Shaping a minibinder against a Kocuria 3-hydroxyacyl-CoA dehydrogenase

How does a small helical protein cover a surface where oily side chains, charged groups and exposed backbone lie side by side? Burying the oily parts is favorable, but each polar group that loses its water needs a new partner. That was the problem posed by our target, a 3-hydroxyacyl-CoA dehydrogenase from Kocuria, to a minibinder of 68 residues. Every structure and binding outcome here came from computation, not from experiment.

Here is the target sequence, possibly a single domain: MSIAIPTPAPRTPAGGYAWRQDRSAAALTGRNESERVGAIARSIGQAAVEILAGTRPASQLARWTDPEVVERFTQRAAMLKLVQEQCPERRNLFEVHRAARIRRVRVCSPAPGCYEASLVVEESSRARAVALRIERVSRQWRVTHLEVG

And here is the starting binder: SGDELAYFKEQFDRLANRVKNEPLSIFERSEIIDQQLDILTEVYKRREQPAARELFKEQSRQLRDLLF

Predicted starting complex, target first:
């Protein structure tokens, strides 16, 4: 089975130590948030490469990704399939991308509730860049920008 | 029309030359490839014309070579 799309991070539970619900809890939440966003970025980046390779439907991004981004990737994947069909040689994008793996994820937060992630995805003969922007919308993380190089 | 296809060919070749000859960031390269795919889409839409089908084949081969 392909890589699963992550679920949104759960909310911080209500209740707890009344005497220690201050800065320490906020700091831990901040680190956890960045780690959760990094995990989302890794999963989405992997899915994006698989979508362009034709091994994953773009519709699997729809729960987490702005409709305009999903539509663009749907159109791109369809066109890349036609491009590959014009090149009957068996060394094709589908075969190259099947073993794609994330080598590196860098995440930064340019504003509250907004993250930008850069990923290096290694394929059999090359590395590709993925860049995405992930924003908190109504207590959920959404991909608002996605590029694959 | 033939003028339309000549325009698409010119724009695609310009973008391909930029990828080949300029020091592009990964983001700039991704954007140019997206623009080349947009051109391919427009050429494909005109595939009832034999010239458009030939152009599509040529540009597809060039793009595949560029991606490898």
């Amino acid at each position: 089975m392909s890589i699963a799309i992550p679920t949104p991070a759960p909310r911080t539970p209500a209740g707890g130590y009344a005497w220690r619900q201050d800065r320490s809890a906020a700091a831990l939440t901040g680190r956890n948030e960045s780690e959760r966003v990094g995990a989302i970025a890794r999963s989405i980046g992997q899915a994006a490469v698989e979508i362009l390779a034709g091994t994953r439907p773009a519709s699997q991004l729809a729960r987490w990704t702005d409709p305009e981004v999903v539509e663009r990737f749907t159109q791109r994947a369809a066109m890349l399939k036609l491009v590959q069909e014009q090149c009957p040689e068996r060394r094709n994008l589908f075969e190259v991308h099947r073993a794609a793996r994330i080598r590196r994820v860098r995440v930064c937060s340019p504003a509250p509730g907004c993250y930008e992630a850069s990923l290096v995805v290694e394929e059999s003969s090359r590395a590709r860049a993925v860049a995405l922007r992930i924003e908190r919308v109504s207590r959920q993380w959404r991909v608002t920008h996605l590029e694959v190089g | 029309s033939g003028d339309e296809l000549a325009y698409f060919k010119e724009q695609f070749d310009r973008l391909a030359n930029r990828v080949k000859n300029e020091p592009l960031s990964i983001f700039e390269r991704s954007e140019i490839i997206d623009q080349q795919l947009d051109i391919l889409t427009e050429v494909y839409k005109r595939r009832e014309q034999p010239a458009a089908r030939e152009l599509f084949k040529e540009q597809s081969r060039q793009l595949r070579d560029l991606l490898f």

The binder met the target with its second and third helices. Each variant was compared with the baseline, meaning the best design up to that point. All mutations were in the binder, and every residue we meet numbered above 68 belongs to the target.

Let us begin with Arg64His+Phe68Gln. Arg64, in the third helix, touched the target's Cys87, paired with Glu89 and hydrogen-bonded to the Arg91 backbone, while the terminal Phe68 rested on Leu93. Once these mutations were introduced, the predicted interaction strengthened greatly, and both were carried forward. His64 lost the salt bridge but kept the backbone bond and nestled among Gln84, Cys87, Arg90 and Leu93, whereas Gln68 only grazed the target. A compact ring may suit that niche, although neither mutation was tested alone.

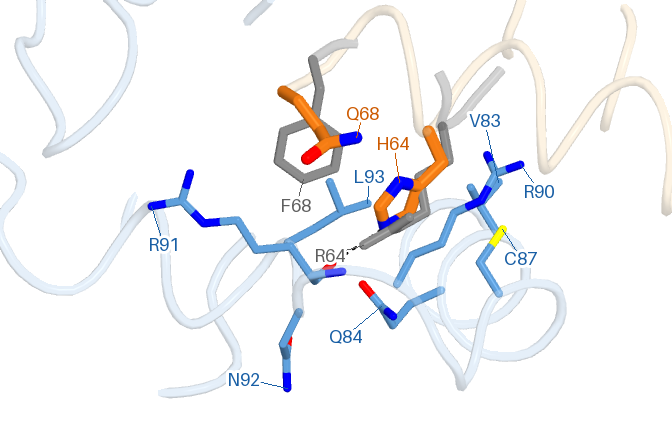
Arg64His+Phe68Gln near Gln84, Cys87, Arg90 and Leu93, with old side chains in gray, new ones in orange and target residues in blue. These views use one predicted model apiece and draw its polar contacts as dashes; the text goes by what most predictions agree on, which may be fewer bonds.

Leu40Phe enlarged a second-helix residue that lay against the target's Met79. Predicted affinity after the mutation stood below that of the baseline. The ring reached Val83 as well, but the binder's Ser30 lost a hydrogen bond to Gly149 and its Asp38 lost a salt bridge to Arg72. The extra bulk may have nudged the helix away from those partners.

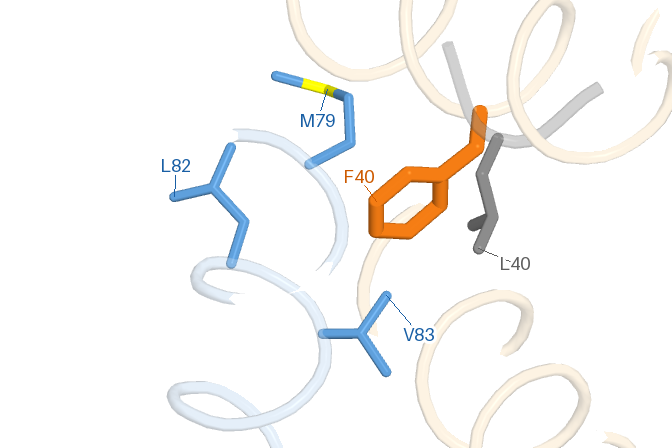
Leu40Phe beside the target's Met79, Leu82 and Val83.

Phe56Gln+Ser60Thr changed two third-helix residues that faced a target helix, Phe56 around Met79 and Gln86, and Ser60 at Val83 and Gln86. In terms of modelled binding, the pair was a large step backward. The variant could not be placed reliably on the target, so loss of aromatic packing is only a guess at the cause.

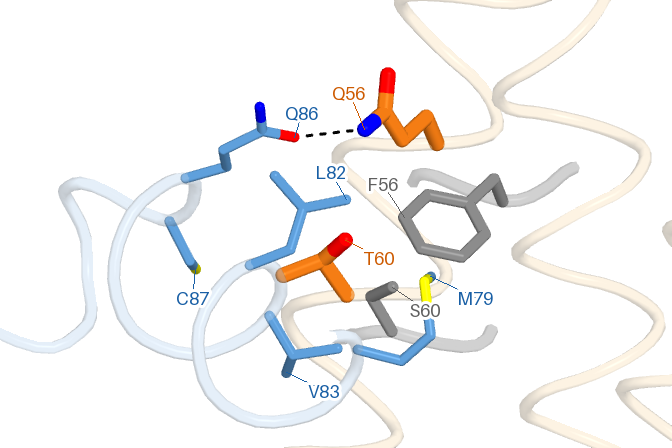
Phe56Gln+Ser60Thr with the target's Met79, Leu82, Val83 and Gln86.

Glu31Arg reversed a second-helix charge that sat near the target's equally negative Glu147. By the computation, it likely favored complex formation, and it joined the baseline. Arg31 formed a salt bridge with Glu147, so repulsion had plausibly become attraction. Next door, the binder's Ser30 moved its hydrogen bond from the backbone of Gly149 to that of Ala129.

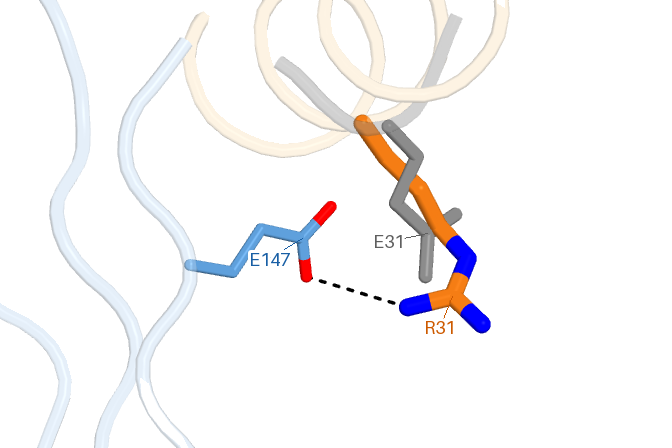
Glu31Arg and the target's Glu147.

Ser30Phe replaced that very serine, which lay against Gly149 while bonding to Ala129. With the phenylalanine in place, the modelled interaction weakened. The ring spread across target residues Ala129 to Ala131 and Glu147 to Gly149, but the hydrogen bond vanished, and the binder's Ile26 and Phe27 each lost a packing partner. Wider coverage apparently did not repay those losses.

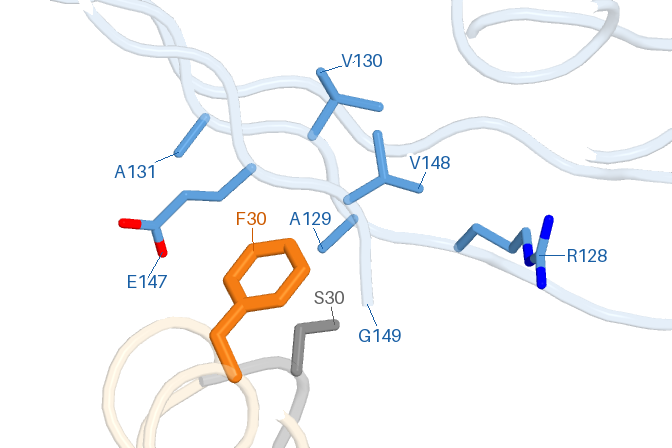
Ser30Phe among the target's Ala129, Val130, Ala131, Glu147 and Gly149.

Next came Asp38Asn+Leu66Met. Asp38, in the second helix, paired with the target's Arg72 and Arg76, while Leu66, in the third, merely brushed Arg126. Computed affinity afterward fell below the baseline's. Asn38 held no lasting contact, and Met66 remained as peripheral as the leucine. The missing negative charge seems the likelier cause, though the mutations were not separated.

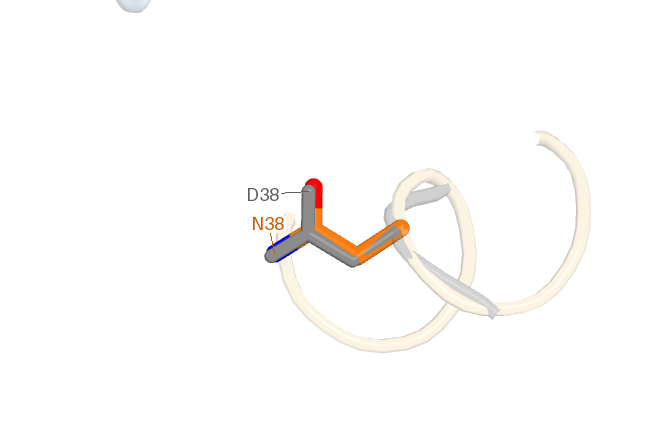
Asp38Asn, with the old binder laid onto the new pose and no target residue near enough to draw.

Ser30Gly+Leu40Glu removed the hydroxyl that bonded to the target's Ala129 and put a charge where leucine had met Met79. For predicted binding, this was a major setback, and no dependable pose emerged. Glycine tends to loosen helices and glutamate is costly to bury, so either could have contributed.

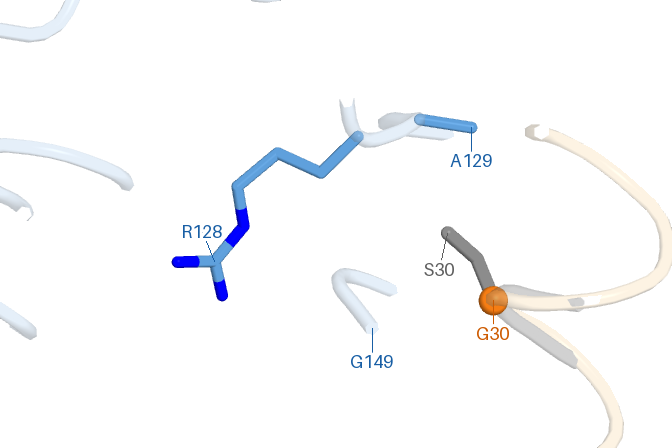
Ser30Gly near the target's Arg128, Ala129 and Gly149, with the variant laid onto the earlier pose.

Now consider Asp34Ser, in the second helix. The aspartate formed salt bridges with the target's Arg72 and Arg76, but also pressed against the negative Glu147. The mutation was predicted to favor complex formation, and it was kept. Ser34 hydrogen-bonded to both Arg76 and Glu147, while the binder's Arg31 lost its bridge to Glu147. A small hydroxyl can both donate and accept hydrogen bonds, which may suit a spot between opposite charges better than a carboxylate does.

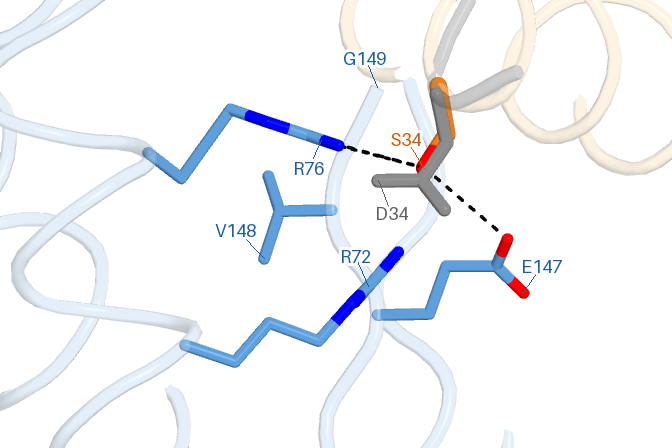
Asp34Ser with the target's Arg72, Arg76 and Glu147.

Arg61Phe altered a third-helix residue that touched the target's Cys87 and Arg90, bringing two positive charges together. Once it was introduced, the predicted interaction persisted essentially unaltered, and the baseline stayed. Phe61 lay on Gln86 and Cys87 and retained the hydrogen bond from its backbone to Arg90, but the binder's His64 let go of Gln84. Relief of repulsion and that loss may have cancelled out.

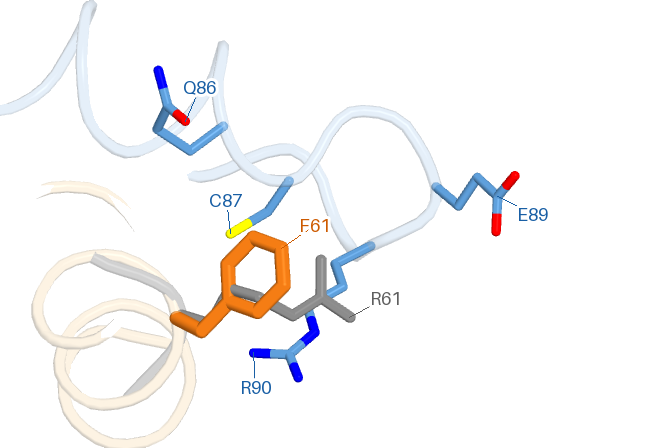
Arg61Phe beside the target's Gln86, Cys87 and Arg90.

Ser34Gln lengthened the side chain that linked the target's Arg76 and Glu147. Expected affinity after this mutation stood far below that of the baseline. Gln34 simply leaned on Arg72, without the serine's hydrogen bonds. Being neutral and polar was apparently not enough, and length seemed to matter too.

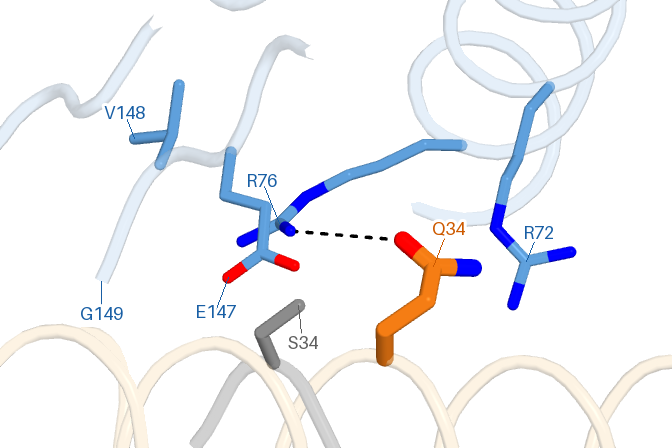
Ser34Gln with the target's Arg72, Arg76 and Glu147.

Ser34Asp+Arg61Leu restored the aspartate between the target's Arg76 and Glu147 and replaced the arginine beside Cys87 and Arg90. In terms of computed binding, it was a step backward. Asp34 regained its salt bridges along with its uneasy closeness to Glu147, and Leu61 still touched Cys87. This agreed with the earlier preference for serine, though the leucine may have shared the blame.

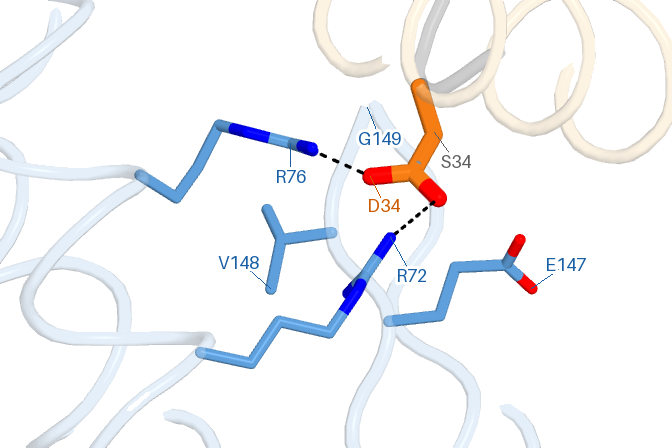
Ser34Asp near the target's Arg72, Arg76 and Glu147.

Ser30Ala took just one oxygen from the residue that bonded to the target's Ala129 and touched Gly149. In the model, it likely disfavored complex formation, and by a wide margin. The binder adopted a different pose, in which Ala30 had no stable partner. The hydroxyl may therefore have helped hold the helix in register with the target strand.

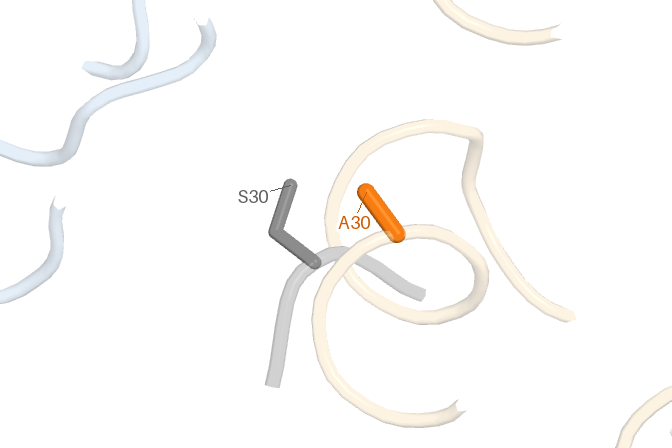
Ser30Ala, with the old binder laid onto the new pose and no target residue within drawing distance.

Ser30Asp offered the same target residues, Ala129 and Gly149, a carboxylate instead. Once it was introduced, the computed interaction weakened sharply. Asp30 kept both contacts and even a hydrogen bond to the Ala129 backbone, yet the binder's Ile26 and Ile33 lost packing. Perhaps a charge was too expensive to bury in so close a fit.

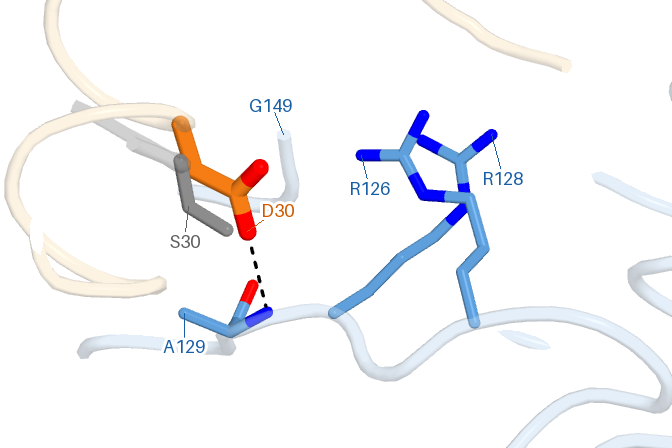
Ser30Asp with the target's Arg126, Arg128, Ala129 and Gly149.

Phe56Pro exchanged the ring that covered the target's Met79 and Gln86. Modelled affinity afterward lay far below the baseline's. Pro56 made no persistent contact, and the binder's Thr41 also came off Met79. Proline lacks both the reach of phenylalanine and the backbone hydrogen a helix uses, so packing and helix shape may both have suffered.

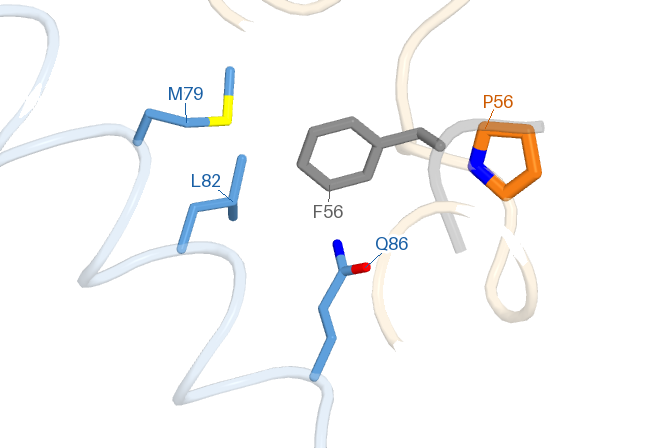
Phe56Pro facing the target's Met79, Leu82 and Gln86.

Ser34Tyr+Leu67Met changed the serine between the target's Arg76 and Glu147, together with a third-helix leucine resting on Leu80 and Leu93. In predicted binding, the variant was a long way behind the baseline. Met67 kept the leucine's partners. Tyr34 traded the serine's hydrogen bonds for one to the Val148 backbone, and the binder's Ile26 slipped off Ala127 and Arg128, suggesting that the large ring had shifted the helix.

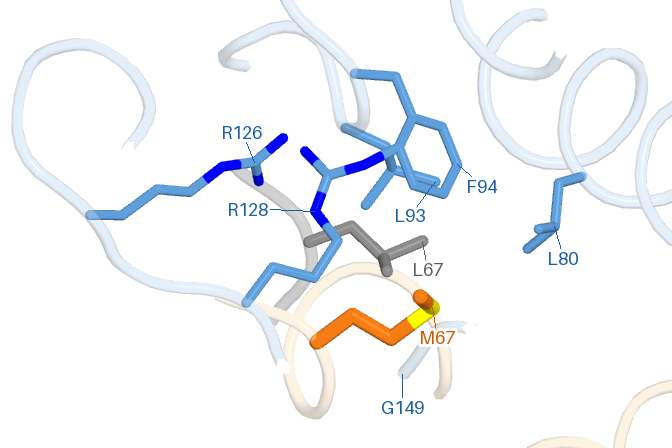
Leu67Met near the target's Leu80, Leu93 and Arg126.

Ile26Pro altered a residue early in the second helix that lay along the target's Ala127, Arg128 and Ala129. It was predicted to disfavor complex formation strongly. Pro26 only skimmed Ser118 and Ala129, and the binder's Ser30 lost its bond to Ala129. The isoleucine's packing probably supported that nearby hydrogen bond.

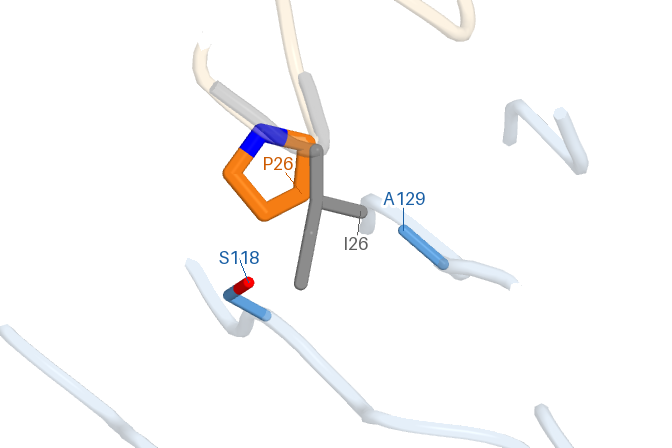
Ile26Pro by the target's Ser118 and Ala129, with the old binder laid onto the new pose.

Leu66Gln put a polar side chain at a position in only glancing contact with the target's Arg126. With it in place, the predicted interaction weakened. Gln66 found no steady partner, and the binder's distant Ser34 lost some contact with Arg76 and Glu147. The local contacts did not explain this result.

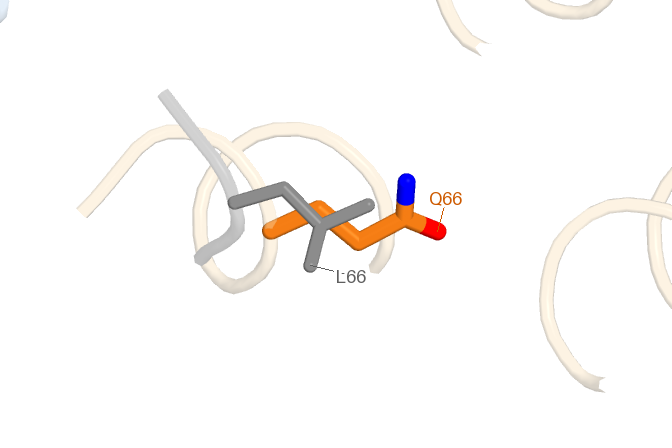
Leu66Gln, with no target residue close enough to be drawn.

Ile26Tyr put an aromatic ring where isoleucine had followed the target strand from Ala127 to Ala129. Computed affinity after the mutation stood far below that of the baseline. Tyr26 held only Ala129, and again the binder's Ser30 lost its hydrogen bond and Phe27 left Val120. Taken with the proline, this suggested a need for isoleucine's particular shape.

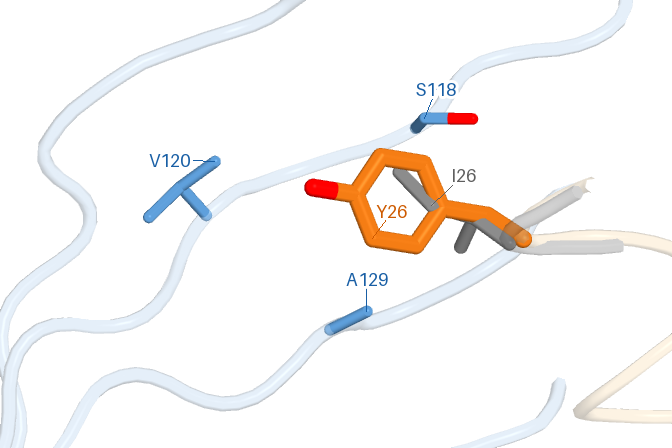
Ile26Tyr by the target's Ser118, Val120 and Ala129, with the old binder laid onto the new pose.

Leu67Met, on its own, replaced the leucine lying on the target's Leu80 and Leu93. In terms of predicted binding, it was neither a clear gain nor a clear loss, and it was not kept. Met67 covered the same leucines, and its backbone hydrogen-bonded to Arg126. Either oily side chain seemed to serve, which pointed to tyrosine as the trouble in Ser34Tyr+Leu67Met.

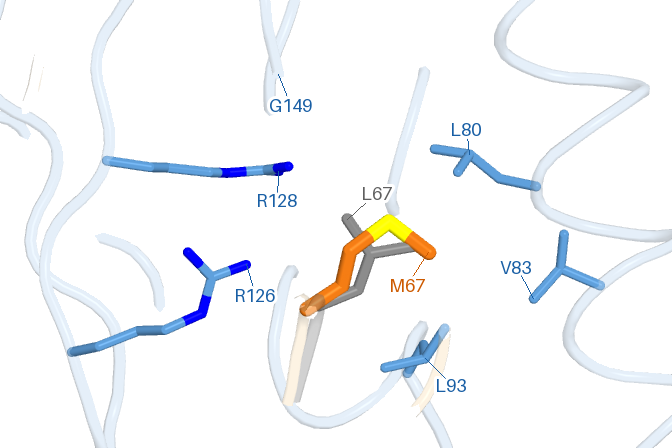
Leu67Met with the target's Leu80, Val83, Leu93 and Arg126.

The best design of the series thus carried Glu31Arg+Asp34Ser+Arg64His+Phe68Gln. It was predicted to bind far better than the start, with a confidently modelled interface.

Here is its sequence: SGDELAYFKEQFDRLANRVKNEPLSIFERSRIISQQLDILTEVYKRREQPAARELFKEQSRQLHDLLQ

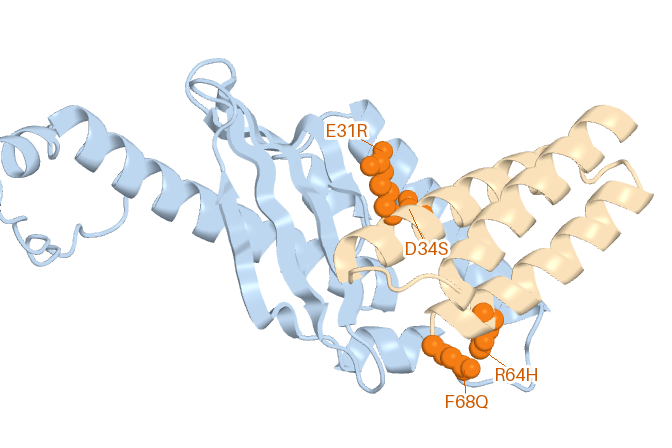
The whole final complex, with the target in pale blue, the binder in pale orange and the side chains that differ from the start as orange spheres.

So what does this target want from a binder? Along its strands, the predictions favored isoleucine at binder position 26, with Phe27 packed alongside, and serine at 30 to bond with the Ala129 backbone. At its charged patch, they favored another serine at 34, between Arg76 and Glu147, and probably an acid at 38 for Arg72 and Arg76. Arginine was preferred to glutamate at 31, even though its salt bridge did not last.

Over the target's helix and the adjoining loop, the favored design placed Leu40 and Phe56 on Met79, with leucine or methionine at 67 against Leu80 and Leu93. His64 sat among Gln84, Cys87 and Leu93, though its benefit was seen only together with Gln68. Position 61 accepted arginine or phenylalanine, while 66 did better with leucine than with glutamine. The predictions argued against proline at 26 or 56, against an acid at 30, 31 or 34, and against extra bulk at 26, 30, 34 or 40, where a larger side chain repeatedly cost the binder contacts elsewhere.